Engineer: An arginine juts from one strand of our target, ApaG from Bacteroidota, at the site a 65-residue minibinder is modelled to cover.

The target sequence: MVNGRLGGSNADLCTMNTVVTQGVRVTAQSLYEAAHSDPKAGRYLFSYWITIANHGLGSVQLKRRRWNIWDSLAAMHEVEGPGVVGETPTLAPGEDYSYQSACMLCSGLGRMRGSYTMCRPDGSEFEVRIPEMVLEVPFLAN

The starting binder: MTGIVYQGIRRVGDTDEVTLYVRYRDGDEVIRLRLKARLDKKSSRKLFLKFLSIVLKNFPKIRFV

Folding the sequences together gives this model.
């Protein structure tokens, strides 16, 4: 495997991205789980960690999630459903909520992007963006 | 067959309330499991990975999304 980059080796393959939408900050990161994968069977497991922080002035409730999942060896796939973990957490100003989950690809390269539907106390809804996660099997160099 | 595995974390004082959740569908059968625990502040990838291992051992053909 080639490692030709100067200015310090970037051996850390875990990246963290953040997007803020209307005062709601979403941070996402992912990691390839080699010990729980089986490439010979086309099973590439990635775990991901999401933190949702309410920096706005009012409470917001997470009502729905939507993911678009790209897999280099499969058709794009959409997942949508109520809440996260069967829960619709309400975040007061200054609160956060974190969760982990997993995504299994048929290949070692893909992407996840998505959004949450949030609800204000007055019943209005708005979409909160989730930063894109690149799901990539790291190459190991000697 | 598809499934969902989550670990939700909510801070309660100096500890974390951790919820482990799996939902699994195979045809018309749906299985839901939820466990809650109180842990010290070292919320751990090790706990999630142990939970994930148990799910994969019991449902080896499951696909997560």
């Amino acid at each position: 495997m080639v490692n030709g980059r100067l200015g310090g080796s970037n051996a850390d393959l875990c990246t963290m991205n953040t997007v803020v939408t209307q005062g709601v900050r979403v941070t996402a990161q992912s990691l390839y789980e080699a010990a729980h994968s089986d490439p010979k069977a086309g099973r590439y497991l990635f775990s991901y960690w999401i933190t949702i922080a309410n920096h706005g002035l009012g409470s917001v409730q997470l009502k729905r999630r939507r993911w678009n999942i790209w897999d280099s060896l499969a058709a794009m796939h959409e997942v949508e459903g109520p809440g996260v973990v069967g829960e619709t957490p309400t975040l007061a100003p200054g609160e956060d909520y974190s969760y982990q989950s997993a995504c299994m690809l048929c290949s070692g390269l893909g992407r996840m992007r998505g959004s949450y539907t949030m609800c204000r106390p007055d019943g209005s809804e708005f979409e909160v963006r989730i930063p894109e996660m690149v799901l990539e099997v790291p190459f190991l160099a000697n | 067959m598809t499934g969902i595995v989550y670990q939700g974390i909510r801070r309660v004082g100096d500890t974390d309330e951790v919820t482990l959740y799996v939902r699994y569908r195979d045809g018309d059968e749906v299985i839901r499991l939820r466990l809650k625990a109180r842990l010290d502040k070292k919320s751990s990838r090790k706990l999630f990975l142990k939970f994930l291992s148990i799910v994969l051992k019991n449902f080896p053909k499951i696909r997560f999304v």

Analyst: Every structure and binding effect here is a computed prediction, not an experimental result. Each mutant is compared with the incumbent, the best design so far.

Engineer: Take F to N at position 48, in the binder's helix. The phenylalanine rests against target Q100 and S101.

Analyst: The mutant scores below the incumbent and has no reliable placement on the target. A small polar amide probably cannot cover that strand surface as the ring does.

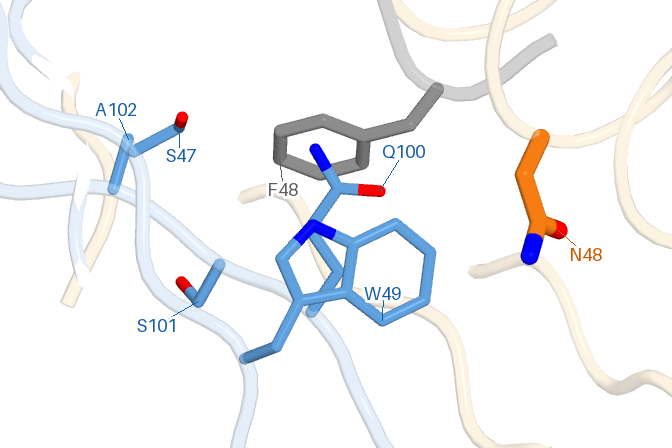
F to N at position 48 near target Q100 and S101, with the old side chain gray, the new one orange and target residues blue. These views use one predicted model apiece and draw its polar contacts as dashes; the description keeps to bonds found in a majority of the models.

Engineer: What about L to V at position 56 with R to P at 63? The helix leucine touches target H36. The loop arginine contacts target M104, hydrogen-bonds to the G42 backbone and lies near the like-charged R43.

Analyst: The pair scores below the incumbent, with an uncertain pose. Valine is shorter and proline restricts the backbone, so either could be responsible.

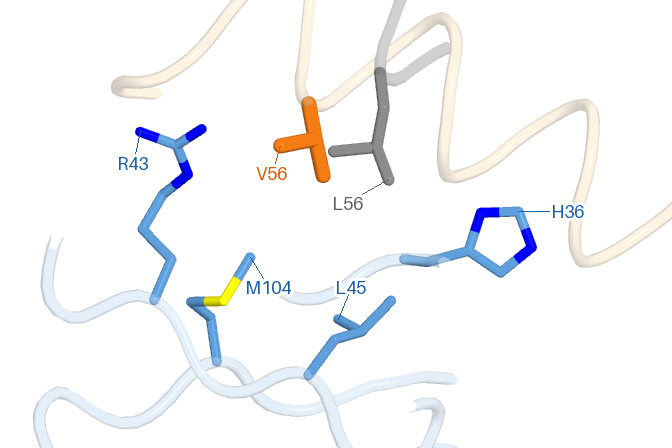
L to V at position 56, with target H36, R43, L45 and M104.

Engineer: And V to Y at position 5 with F to W at 64? The valine, on the first strand, makes a backbone hydrogen bond to target S101. The loop phenylalanine nestles against target L45, A102, C103 and M104, pairing backbones with M104.

Analyst: This also scores below, and its docking is unresolved. Both side chains grow, which may cause crowding, but their effects cannot be separated.

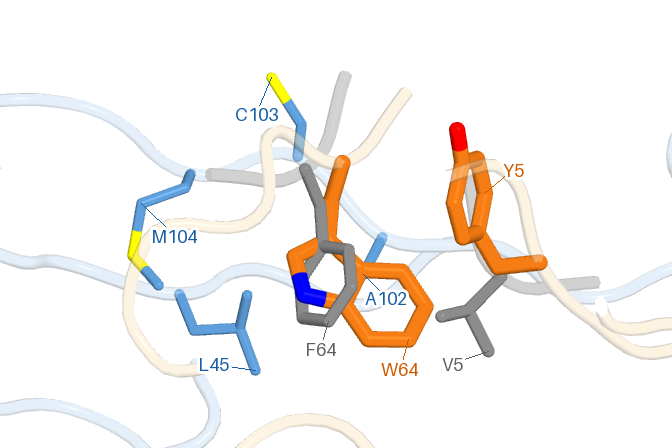
F to W at position 64 and V to Y at 5, with target L45, A102, C103 and M104.

Engineer: Suppose the leucine against target H36 changes alone, L to I at position 56?

Analyst: It scores below the incumbent, without a dependable pose. Isoleucine, like valine, branches next to the backbone, which may suit this helix position poorly.

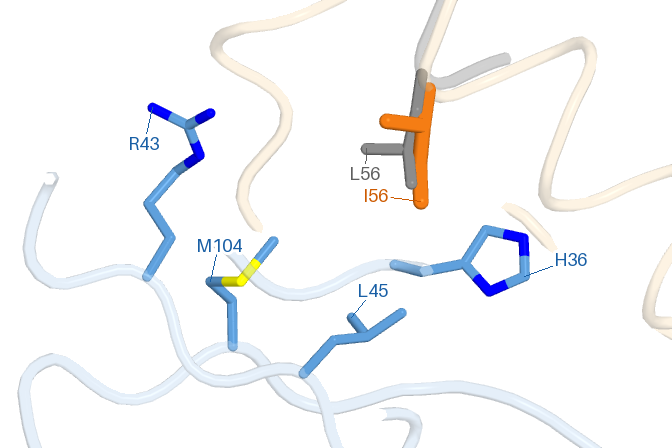
L to I at position 56, with target H36, R43, L45 and M104.

Engineer: And L to M at position 56, at that same H36 contact?

Analyst: The two score about level, so the incumbent stays. Methionine keeps the contact, and binder R63 gains a hydrogen bond to the target L105 backbone. That fits a preference for hydrophobic side chains without an early branch.

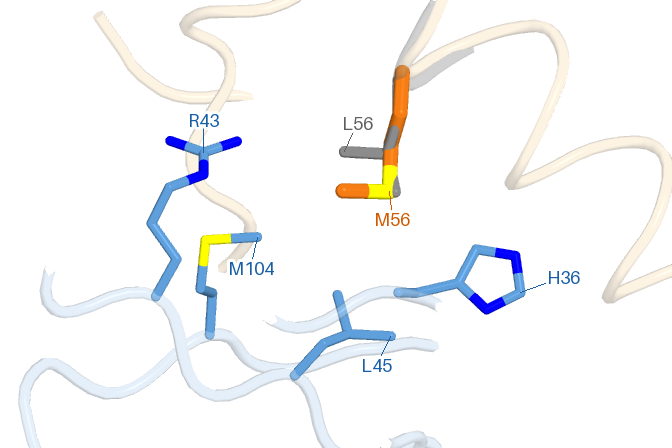
L to M at position 56, with target H36, R43, L45 and M104.

Engineer: How does V to T at position 5 fare, where the backbone bonds to target S101?

Analyst: Far below the incumbent is where it scores, with no trustworthy placement. Threonine can offer the same backbone bond, so the contacts don't explain this. Perhaps the binder's fold needs a nonpolar side chain here.

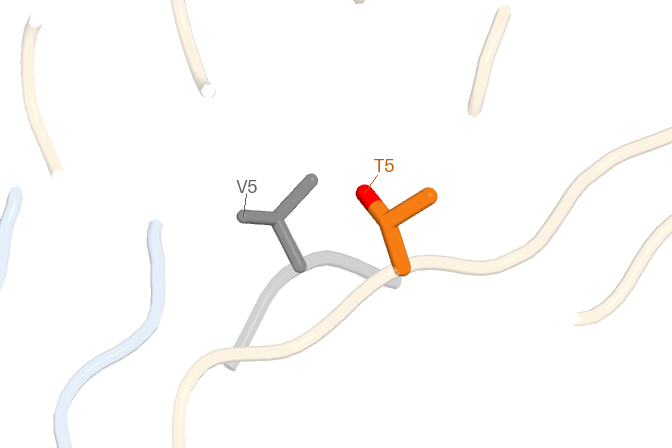
V to T at position 5, with no target residue near enough to draw.

Engineer: Consider F to L at position 48 with L to I at 52. In the helix, the first covers target Q100 and S101, and the second meets target L45.

Analyst: Together they score below the incumbent, and the binding mode is unclear. Both stay hydrophobic, so shape probably matters, though neither can be singled out.

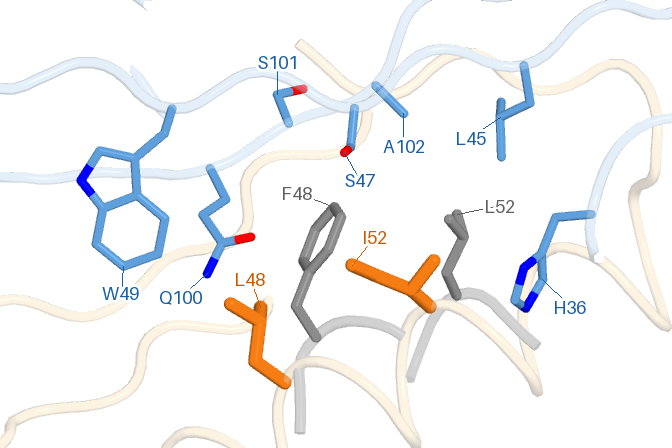
F to L at position 48 and L to I at 52, overlaid on the incumbent's pose near target L45, Q100 and S101.

Engineer: What of P to Y at position 60? This loop proline has a backbone hydrogen bond to target R43.

Analyst: The tyrosine mutant scores below, with no settled pose. Proline's rigidity may hold the loop in shape for that bond.

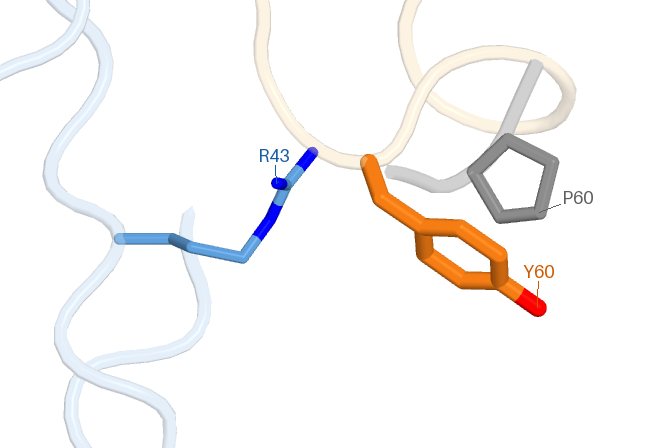
P to Y at position 60, overlaid on the incumbent's pose beside target R43.

Engineer: Then P to E at position 60, at the same link to target R43?

Analyst: It too scores below the incumbent and cannot be placed reliably. Even a charge opposite to the arginine's fails to help, again suggesting that backbone shape counts here.

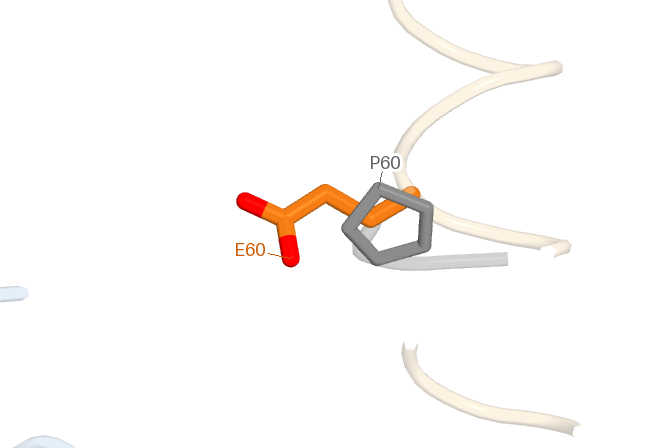
P to E at position 60, with no target residue within drawing range.

Engineer: Take L to M at position 52, the helix residue against target L45.

Analyst: That scores below the incumbent, leaving the pose in doubt. With isoleucine also part of a losing mutant, the spot may need leucine's particular shape.

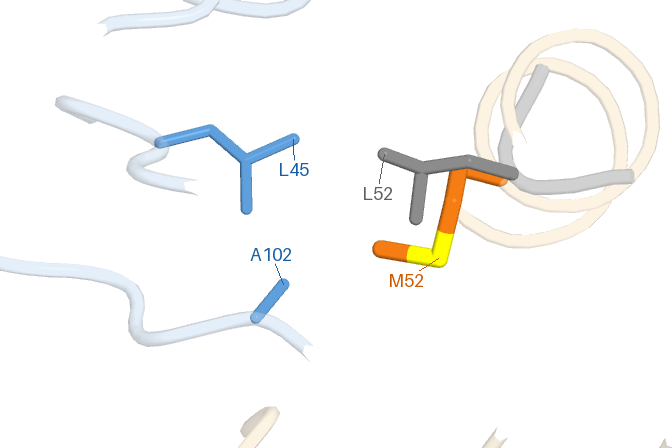
L to M at position 52, with target L45 and A102.

Engineer: And V to Q at position 5, the residue whose backbone bonds to target S101?

Analyst: Glutamine scores far below valine and yields no credible complex. All three replacements here carry polar groups, consistent with a nonpolar role in the binder's fold, though that remains an inference.

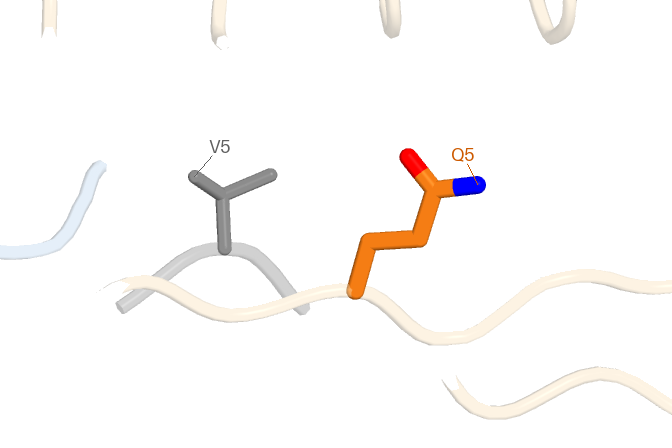
V to Q at position 5, with no target residue close enough to show.

Engineer: What about K to Y at position 61 with R to W at 63? In the loop, the lysine only grazes target R43, while the arginine engages target G42 and M104 near R43.

Analyst: The mutant scores below the incumbent, its position on the target uncertain. Shedding positive charge near R43 might seem helpful, but two bulky rings may not fit. Either could be the cause.

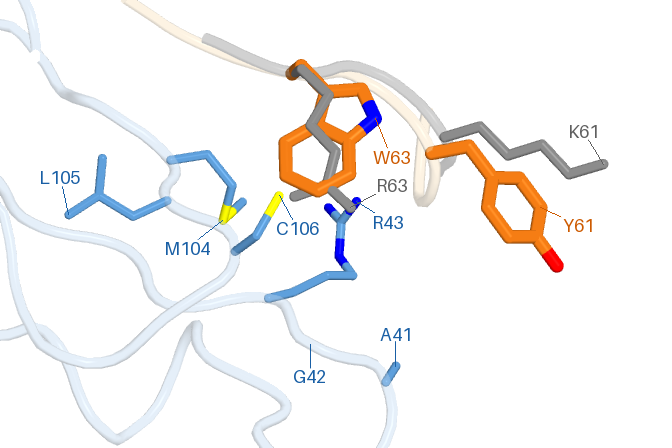
R to W at position 63 and K to Y at 61, with target G42, R43 and M104.

Engineer: How about I to D at position 62, whose loop backbone hydrogen-bonds to target R43?

Analyst: It scores about even, and the incumbent stands. Aspartate merely brushes target R43 and M104. The backbone pairing with M104 shifts from binder F64 to R63, binder V65 pairs with target A102, and binder L52 reaches A102 too. Binder R23 also no longer sits near target R65. The tail appears to rearrange without net benefit.

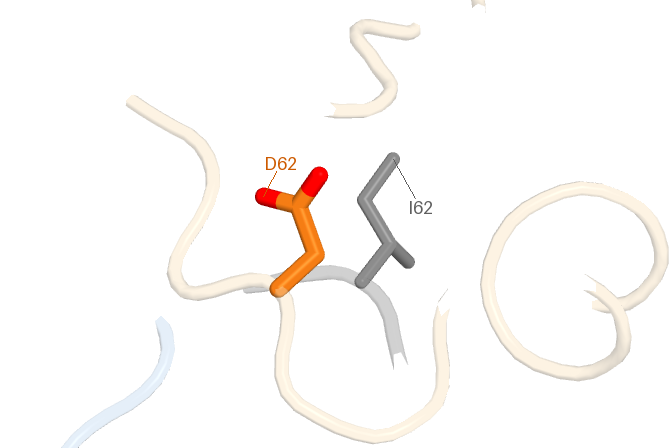
I to D at position 62, with no target residue near enough to appear.

Engineer: Consider Y to F at position 6 with F to L at 48. The tyrosine, on the first strand, hydrogen-bonds to target R65 and lies against V85, Y99 and S101. The phenylalanine covers target Q100 and S101.

Analyst: This combination scores far below the incumbent, with no convincing pose. Losing the hydroxyl removes a partner for R65, which plausibly hurts, but the change at 48 may contribute.

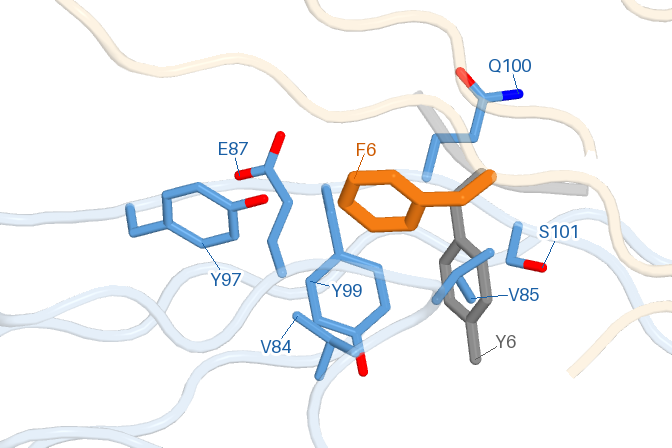
Y to F at position 6, with target V85, Y99 and S101.

Engineer: And Y to E at position 6, replacing that same neighbour of target R65, V85, Y99 and S101?

Analyst: It scores far above the incumbent and takes its place. Glutamate forms a salt bridge with R65, hydrogen-bonds to the V85 backbone and still touches V85 and S101. Binder T19 gains a hydrogen bond to target E87, binder R63 gains one to the target L105 backbone, and binder R23 is no longer close to R65. A negative charge probably complements that arginine better than a neutral hydroxyl does.

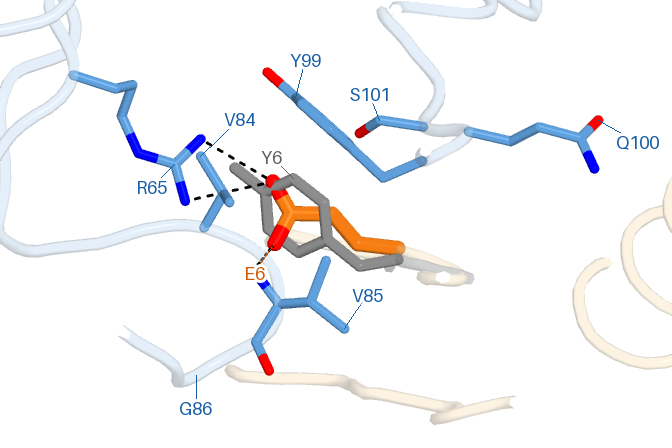
Y to E at position 6, with target R65, V85, Y99 and S101.

Engineer: With E6 carried forward, take L to F at position 49 and F to Q at 59. The helix leucine now touches target E33 and H36, with a backbone hydrogen bond to H36. The loop phenylalanine has no consistent target contact.

Analyst: Scoring above the incumbent, this mutant replaces it. F49 lies against E33 and H36 without that bond, and Q59 still has no lasting partner. Binder E6 adds contact with target Y99 and a hydrogen bond to S101, and binder L52 meets target A102. Binder S53 and L56 lose their H36 contacts, and binder V5 loses its bond to S101. The ring may cover H36 better, or glutamine may suit the loop; the credit cannot be divided.

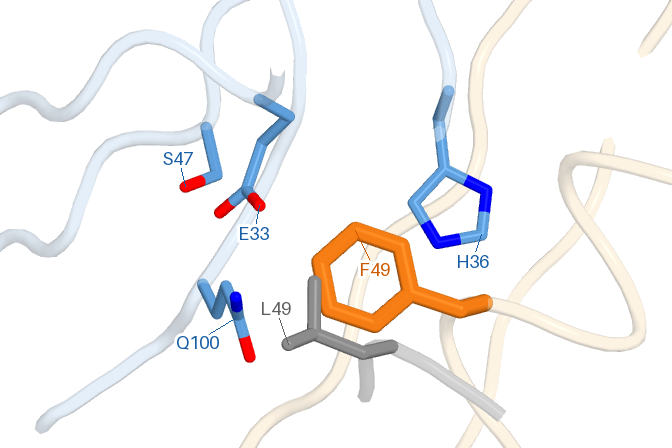
L to F at position 49, with target E33 and H36.

Engineer: Which design is best overall?

Analyst: The one carrying E6, F49 and Q59. It scores far above the start, and its interface is predicted with confidence.

Its sequence: MTGIVEQGIRRVGDTDEVTLYVRYRDGDEVIRLRLKARLDKKSSRKLFFKFLSIVLKNQPKIRFV

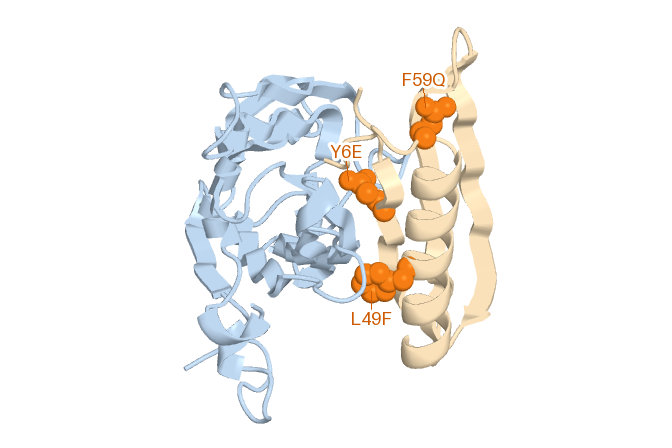
The final complex, with the target pale blue, the binder pale orange and side chains that differ from the start as orange spheres.

Engineer: So what does this target want from a binder?

Analyst: The predictions favor, above all, glutamate at binder position 6, facing target R65. Nearby, binder Q7 and I9 pair backbones with target Q100 and S98, while binder Y21 covers target V85 and G86, and binder K36 forms a salt bridge with target E87.

In the helix they favor phenylalanine at 48 over target Q100 and S101, leucine at 52 by target A102, and leucine or methionine at 56. Phenylalanine at 49 suits target E33 and H36, though it was only tried alongside Q59. In the tail, binder R63, F64 and V65 hold the target stretch from S101 to M104, with V65 also reaching I69 and V79.

They argue against polar side chains at binder position 5, asparagine at 48, early branching at 56 and replacing proline at 60. Tryptophan at 63 or 64 also looks unpromising, although that evidence comes only from paired changes.